# Tuning a minibinder against a UPF0102 protein

The target is SAMN06296427_10388, a UPF0102 protein from Flavobacteriia; the sequence here may be one domain of it. Its site combines a helix face, neighboring beta strands and nearby loops.

Target sequence: MASHNDFGKEAEVFAAQYLVKNNYKILDKNYRFGKAEIDIIAIDESKNELVIVEVKSLFSDNLKNPEESVNKAKRKLLIKAADEYITSNSILLETRFDIISLVIQHSEWKINHIRNAFMAYE

Starting minibinder, 63 residues: MSAIERLLRRTSIPLPEVMLEAIETGEGFERRRSRRDDGAEVDTYVFSEDALAALVARAAARR

Predicted structure:
């Protein structure tokens, strides 16, 4: 059974499809720069913003609270990668950093979309 | 293994598809909106095991 190994893929598939259904345009997935990997880069066409999306998933039989933040070291890496993408593609839009999490715990599933989860200047 | 995991194994229906359809139709979940103290907007969709089973069963019946 390919149980837990496939859940991360389902979370990324869900996040991309969720964004498209909510008037986002996907520009790239799994973009790499140095040590950083950005899970999804998209345009929020409703607000005309570039959105850097971190996708998180937790598949647990235990009651746990998933991490719904990005630590400071990772923020710096994501900001640098976003800057490289913006410069390389001549993007003029304002940039936003979001988290989408898909949590499956014992008796329920949760989907969280956290807009502006952190700011580039922190 | 949870009941949701057992259900996923027994069906051929992609769970992301079902959850996305549910969000579009407004059924099978509780939606919560909040704002963190730092200004971040949080949209939460909570699905129970019973709600997910019902959604999967309904999708299977349409196929």
């Amino acid at each position: 059974m390919a149980s837990h190994n496939d859940f991360g893929k389902e979370a990324e598939v869900f996040a991309a499809q969720y964004l498209v259904k909510n008037n986002y345009k996907i520009l790239d997935k799994n973009y790499r720069f140095g040590k950083a990997e950005i899970d999804i880069i998209a345009i929020d066409e409703s607000k005309n913003e570039l959105v850097i999306v971190e996708v998180k998933s937790l598949f647990s039989d235990n009651l746990k609270n998933p991490e719904e933040s990005v630590n400071k070291a990772k923020r710096k890496l994501l900001i640098k990668a976003a800057d490289e993408y913006i410069t390389s593609n001549s993007i003029l839009l304002e940039t936003r950093f979001d988290i989408i999490s898909l949590v499956i715990q014992h008796s329920e599933w949760k989907i969280n979309h956290i807009r502006n989860a952190f700011m580039a200047y922190e | 293994m949870s009941a949701i995991e057992r259900l996923l194994r027994r069906t051929s229906i992609p769970l992301p598809e079902v959850m996305l359809e549910a969000i579009e139709t407004g059924e099978g979940f509780e939606r919560r909106r909040s704002r963190r103290d730092d200004g971040a907007e949080v949209d939460t969709y909570v699905f129970s095991e019973d709600a997910l089973a019902a959604l999967v069963a309904r999708a299977a019946a349409r196929r």

All structures and binding outcomes here are computed predictions, not assay results. A script chooses each set of replacements and applies it to the working design, the best binder so far.

## 1. E41Y and D43W

Problem: What happens when two acids on the binder's second strand become aromatic?

Solution: E41Y with D43W comes out behind in the prediction and is dropped. Both positions keep their backbone hydrogen bonds, but binder Asp43's salt bridge with target Arg115 gives way to tryptophan packing, possibly a poor exchange.

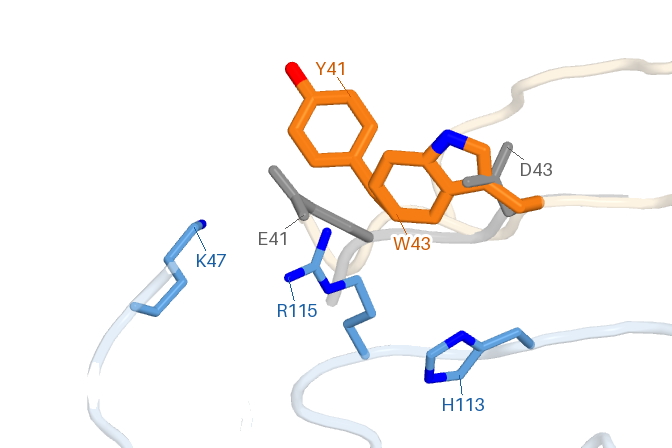
D43W and E41Y beside target Lys47, His113 and Arg115, with old side chains gray, new ones orange and target residues blue. The close-ups each come from a single predicted structure, whose polar contacts are dashed; the text counts only contacts that most of the models share.

## 2. T44S and V46I

Problem: Does it matter if that strand loses a carbon at one position and gains one at another?

Solution: Predicted affinity increases with T44S and V46I, which enter the working design. Serine keeps the hydrogen bond to target Asn112. Isoleucine rests against target Glu108 and Lys110 like valine, perhaps covering their side chains more fully.

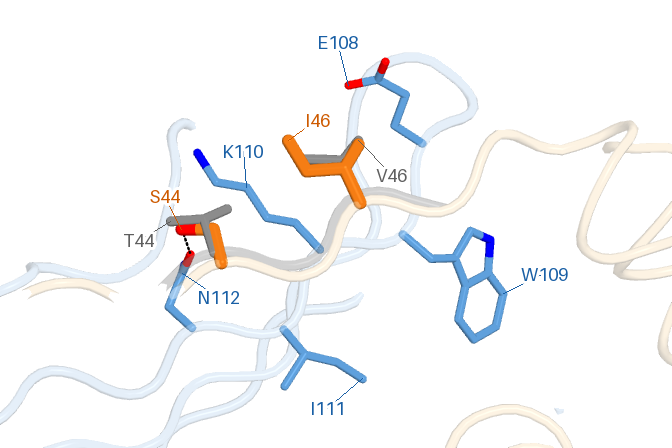
V46I and T44S along the target stretch from Glu108 to Asn112.

## 3. I13V and M19L

Problem: How do a smaller loop residue and a leucine in the second helix fare?

Solution: I13V with M19L is computed to be favorable and is kept. The loop position has no lasting target contact either way. Leucine retains methionine's contact with target Ile111 and adds Phe14, suggesting a better hydrophobic fit, though neither replacement is tested alone.

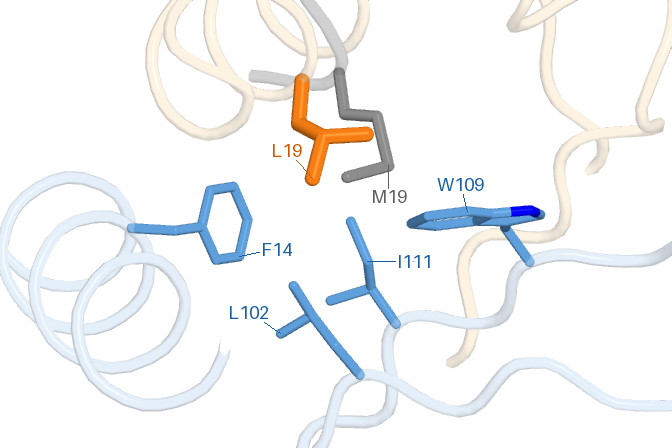
M19L among target Phe14, Leu102, Trp109 and Ile111.

## 4. I4M and E41W

Problem: What about methionine in the first helix and tryptophan on the second strand?

Solution: The modelled interaction gets weaker with I4M and E41W, so both are discarded. Position 4 still touches target Trp109, and position 41 keeps its backbone bond to target Arg115. Removing an acid near that arginine may hurt, as may losing binder Arg36's salt bridge with target Glu67.

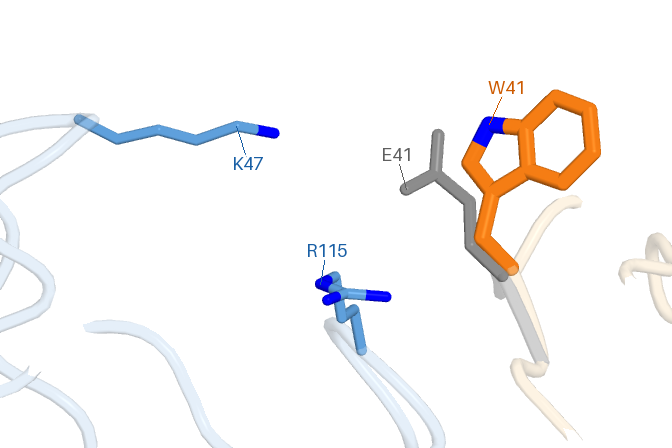
E41W near target Lys47 and Arg115.

## 5. E5R, S12G and E24D

Problem: What follows from a charge reversal in the first helix, a loop glycine and a shorter acid in the second helix?

Solution: E5R, S12G and E24D come out ahead in the prediction and carry forward together. Arginine keeps glutamate's contact with target Phe59 and also reaches Trp109, which may help. Aspartate preserves the salt bridge with target Lys21, while position 12 remains without a stable contact.

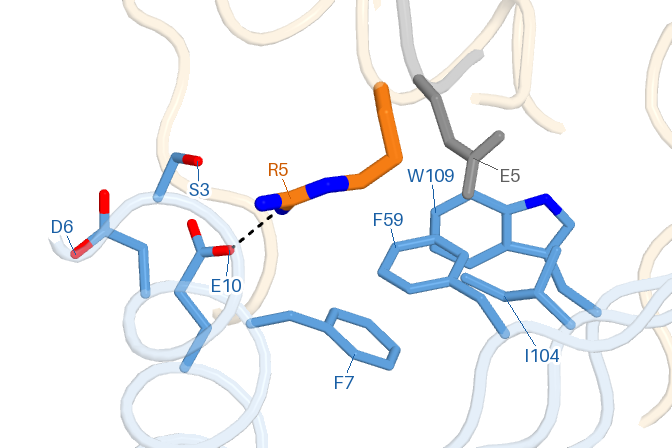
E5R with target residues including Asp6, Phe7, Phe59 and Trp109.

## 6. E41R and Y45Q

Problem: How does the second strand respond to arginine and glutamine?

Solution: Predicted affinity decreases with E41R and Y45Q, and the working design stands. Glutamine keeps tyrosine's contacts with target Tyr18 and Ile111, although the binder's second helix loses packing against both. Arginine brings a positive charge close to target Lys47, so repulsion may contribute too.

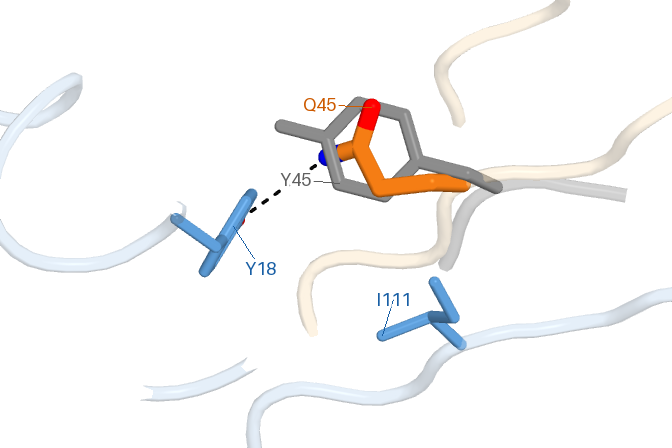
Y45Q beside target Tyr18 and Ile111.

## 7. R5A and R36P

Problem: What if the first helix and first strand each give up an arginine?

Solution: R5A with R36P leaves the prediction about level and is not adopted. Alanine touches target Phe7 instead of Phe59 and Trp109, and proline loses the hydrogen bonds to the target backbone at Glu68 and Ala117. Neither arginine appears essential.

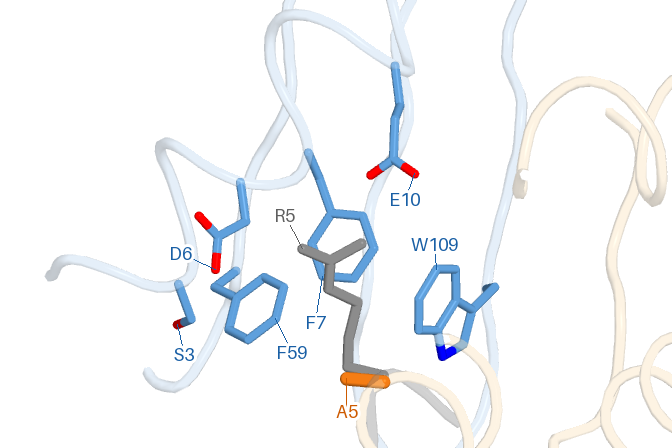
R5A near target Phe7, Phe59 and Trp109.

## 8. R5M and S48Q

Problem: What do methionine in the first helix and glutamine on the second strand bring?

Solution: Predicted affinity hardly moves with R5M and S48Q, so neither is kept. Methionine lies against target Phe59 and Trp109 as arginine does, and position 48 only grazes the target before and after.

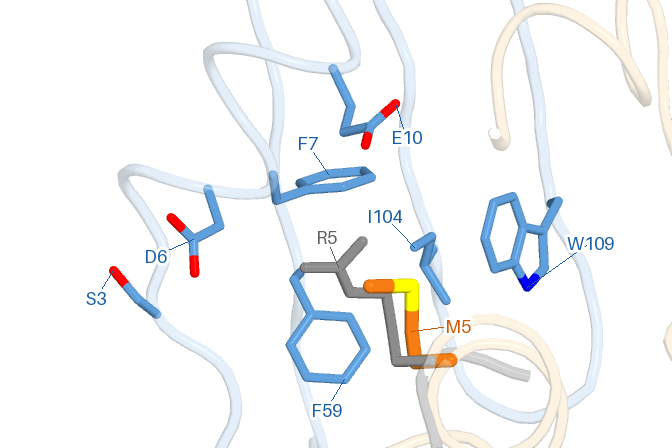
R5M with target residues including Phe59, Ile104 and Trp109.

## 9. I4W, R36H and D43F

Problem: How do rings fare in the first helix and both strands?

Solution: I4W, R36H and D43F are computed to be strongly unfavorable together and are dropped. Tryptophan stays on target Trp109, histidine loses arginine's hydrogen bonds to the target backbone, and phenylalanine adds packing against target Arg115. The added bulk may disturb the fit, since contacts from the binder's first two helices also disappear.

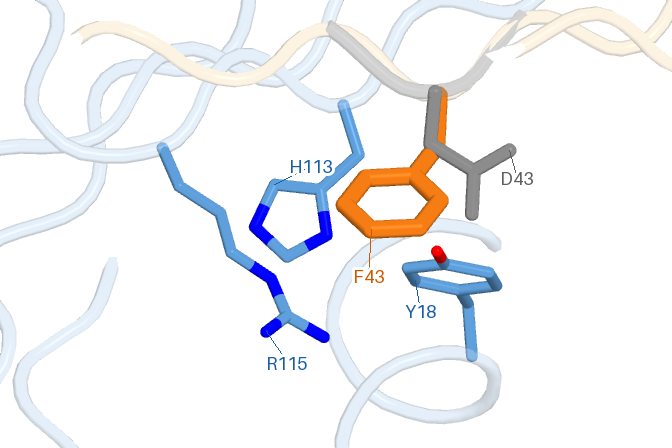
D43F near target Tyr18, His113 and Arg115.

## 10. V42I and F47I

Problem: What is the effect of two more isoleucines on the second strand?

Solution: V42I with F47I roughly ties in the prediction, leaving the working design in place. Position 42 still meets target Ile114. Position 47 keeps its backbone bond to target Trp109 but loses Ile111, which binder Phe29 now touches, perhaps compensating.

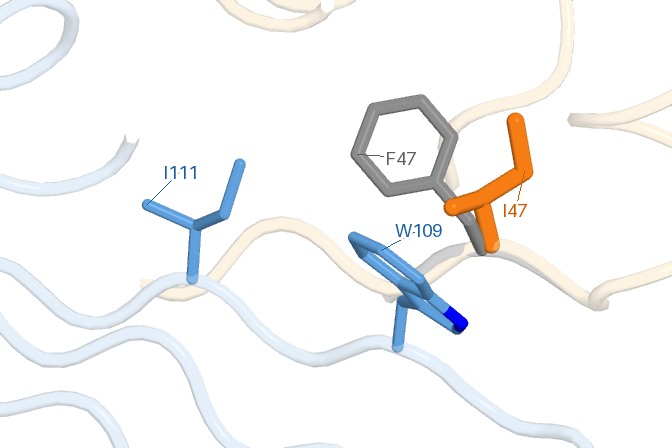
F47I beside target Trp109 and Ile111.

## 11. I4A and R5L

Problem: What happens when neighbors in the first helix become alanine and leucine?

Solution: The modelled interaction is about as strong with I4A and R5L, which are set aside. Even alanine reaches target Trp109, while leucine gives up arginine's packing and merely brushes target Phe7 and Trp109. Large side chains seem unnecessary here.

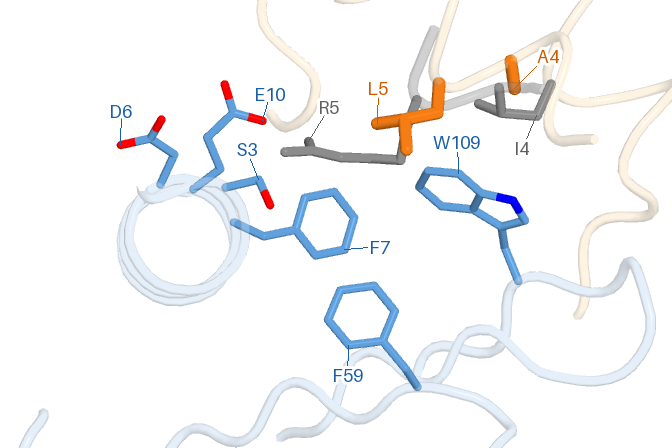
R5L and I4A facing target Phe7, Phe59 and Trp109.

## 12. L8Y and L52Y

Problem: How do tyrosines compare with leucines in the first and third helices?

Solution: L8Y and L52Y come out behind in the prediction and are discarded. Binder Tyr8 gains packing against target Phe7 and Phe59 and a hydrogen bond to Glu10, while position 52 stays on target Trp109. Losses elsewhere may outweigh this: binder Arg5 leaves target Trp109, and binder Ile23 leaves target Tyr18.

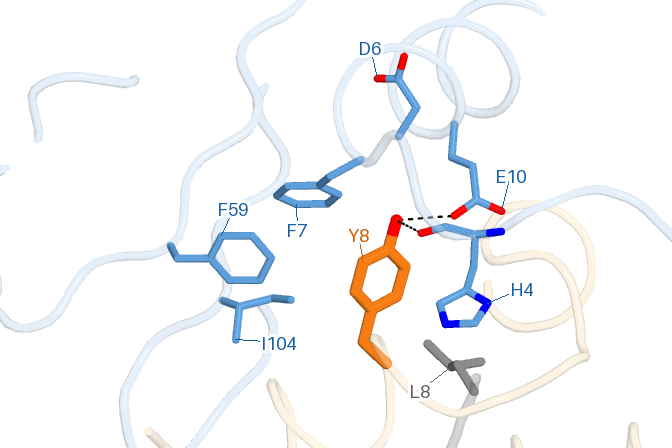
L8Y near target Phe7, Glu10 and Phe59, with the old binder overlaid on the new pose.

## 13. I4V and E41D

Problem: What comes of trimming one carbon each in the first helix and second strand?

Solution: The modelled interaction gets stronger with I4V and E41D, and both join the working design. Valine still contacts target Trp109; aspartate keeps the backbone bond to target Arg115 but stops packing against it. The gain may be indirect, as binder Arg5 forms a salt bridge with target Asp6 and binder Glu49 a hydrogen bond with target Trp109.

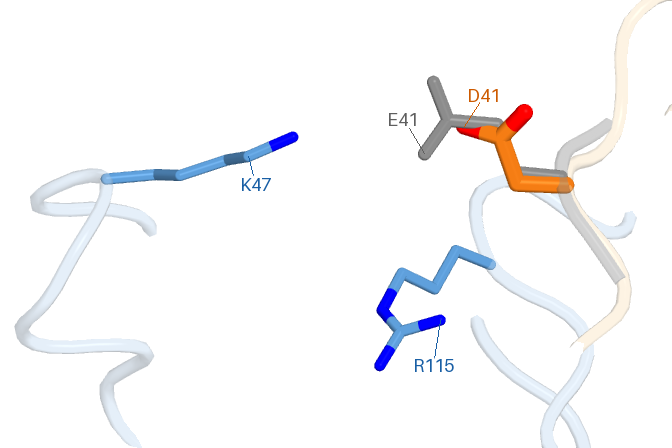
E41D beside target Lys47 and Arg115.

## 14. P16A, T25R and S44T

Problem: What if the second helix takes alanine and arginine while the second strand regains threonine?

Solution: P16A, T25R and S44T are computed to be roughly neutral and are not retained. Alanine keeps proline's contacts with target Val13 and Phe14, and its backbone, now with an amide hydrogen, bonds to target Glu10. Position 25 remains unengaged, and threonine bonds to target Asn112 like serine.

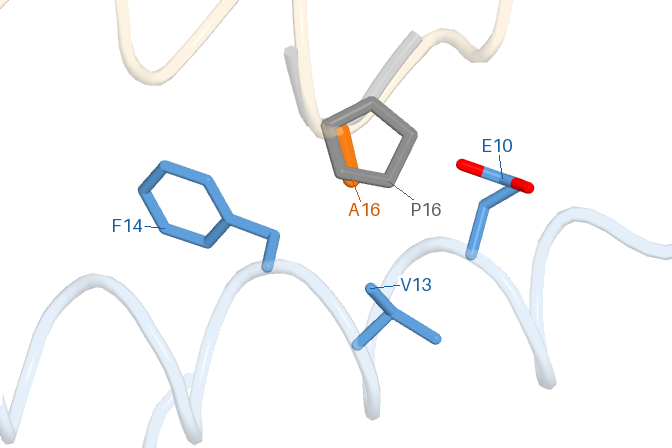
P16A against target Glu10, Val13 and Phe14.

## 15. V4L, A40R and I46T

Problem: How does leucine in the first helix combine with arginine and threonine on the second strand?

Solution: Predicted affinity decreases sharply with V4L, A40R and I46T, so all are dropped. Leucine stays on target Trp109, and arginine gains contacts that alanine lacks, including a salt bridge with target Glu67. However, the smaller, polar threonine loses target Lys110, and binder Tyr45 loses its hydrogen bond to target Tyr18. These losses may matter, but no replacement can be singled out.

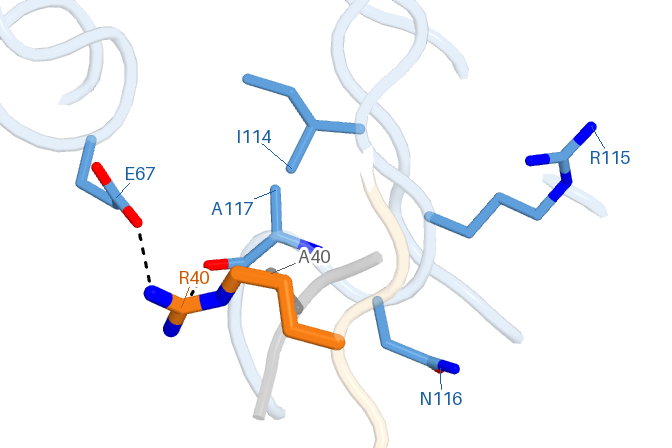
A40R with target residues including Glu67, Ile114 and Ala117.

## 16. R5I, R9M and S44K

Problem: What results when two first-helix arginines turn hydrophobic and the second strand gains lysine?

Solution: R5I, R9M and S44K make little difference to the prediction, and the working design stays. Both salt bridges with target Asp6 vanish, perhaps offset by isoleucine lying against target Phe59 and Trp109 and methionine against target Ala2. Lysine preserves the hydrogen bond to target Asn112.

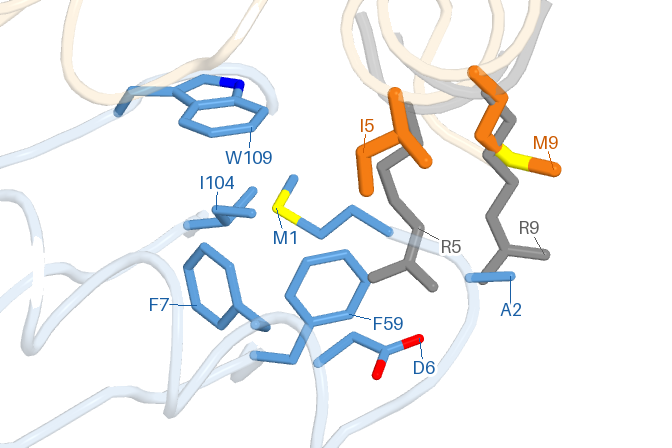
R5I and R9M near target Ala2, Asp6, Phe59 and Trp109.

## What this target wants

Design 13 is the best overall, far ahead of the start in the prediction and with a confidently modelled interface. It carries I4V, E5R, S12G, I13V, M19L, E24D, E41D, T44S and V46I.

Final sequence: MSAVRRLLRRTGVPLPEVLLEAIDTGEGFERRRSRRDDGADVDSYIFSEDALAALVARAAARR

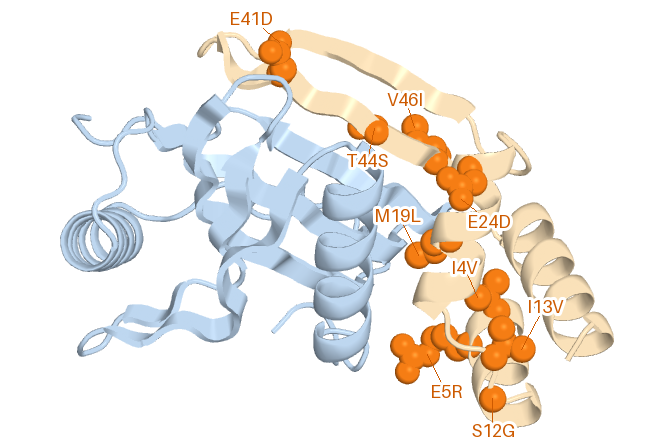
The final complex, with the target pale blue, the binder pale orange and side chains that differ from the start as orange spheres.

The predictions favor a binder that pairs with the target's strand through backbone hydrogen bonds at binder positions 41, 43, 45, 47 and 49. They lean toward acids at 41 and 43, near target Arg115, a hydrogen-bonding side chain at 44, tyrosine at 45 and isoleucine at 46.

Alongside, the favored design sets hydrophobic binder Leu19, Leu20 and Ile23 against the target helix around Phe14 and Tyr18, with an acid at binder position 24 for target Lys21. Binder Val4, Leu15 and Leu52 cover target Trp109, while binder position 5 tolerates varied side chains.

The predictions disfavor designs with aromatics at binder positions 41 or 43, arginine at 41, methionine, leucine or tryptophan at 4, paired tyrosines at 8 and 52, or arginine at 40 with threonine at 46. Because every design combines replacements, these single-position preferences remain inferences.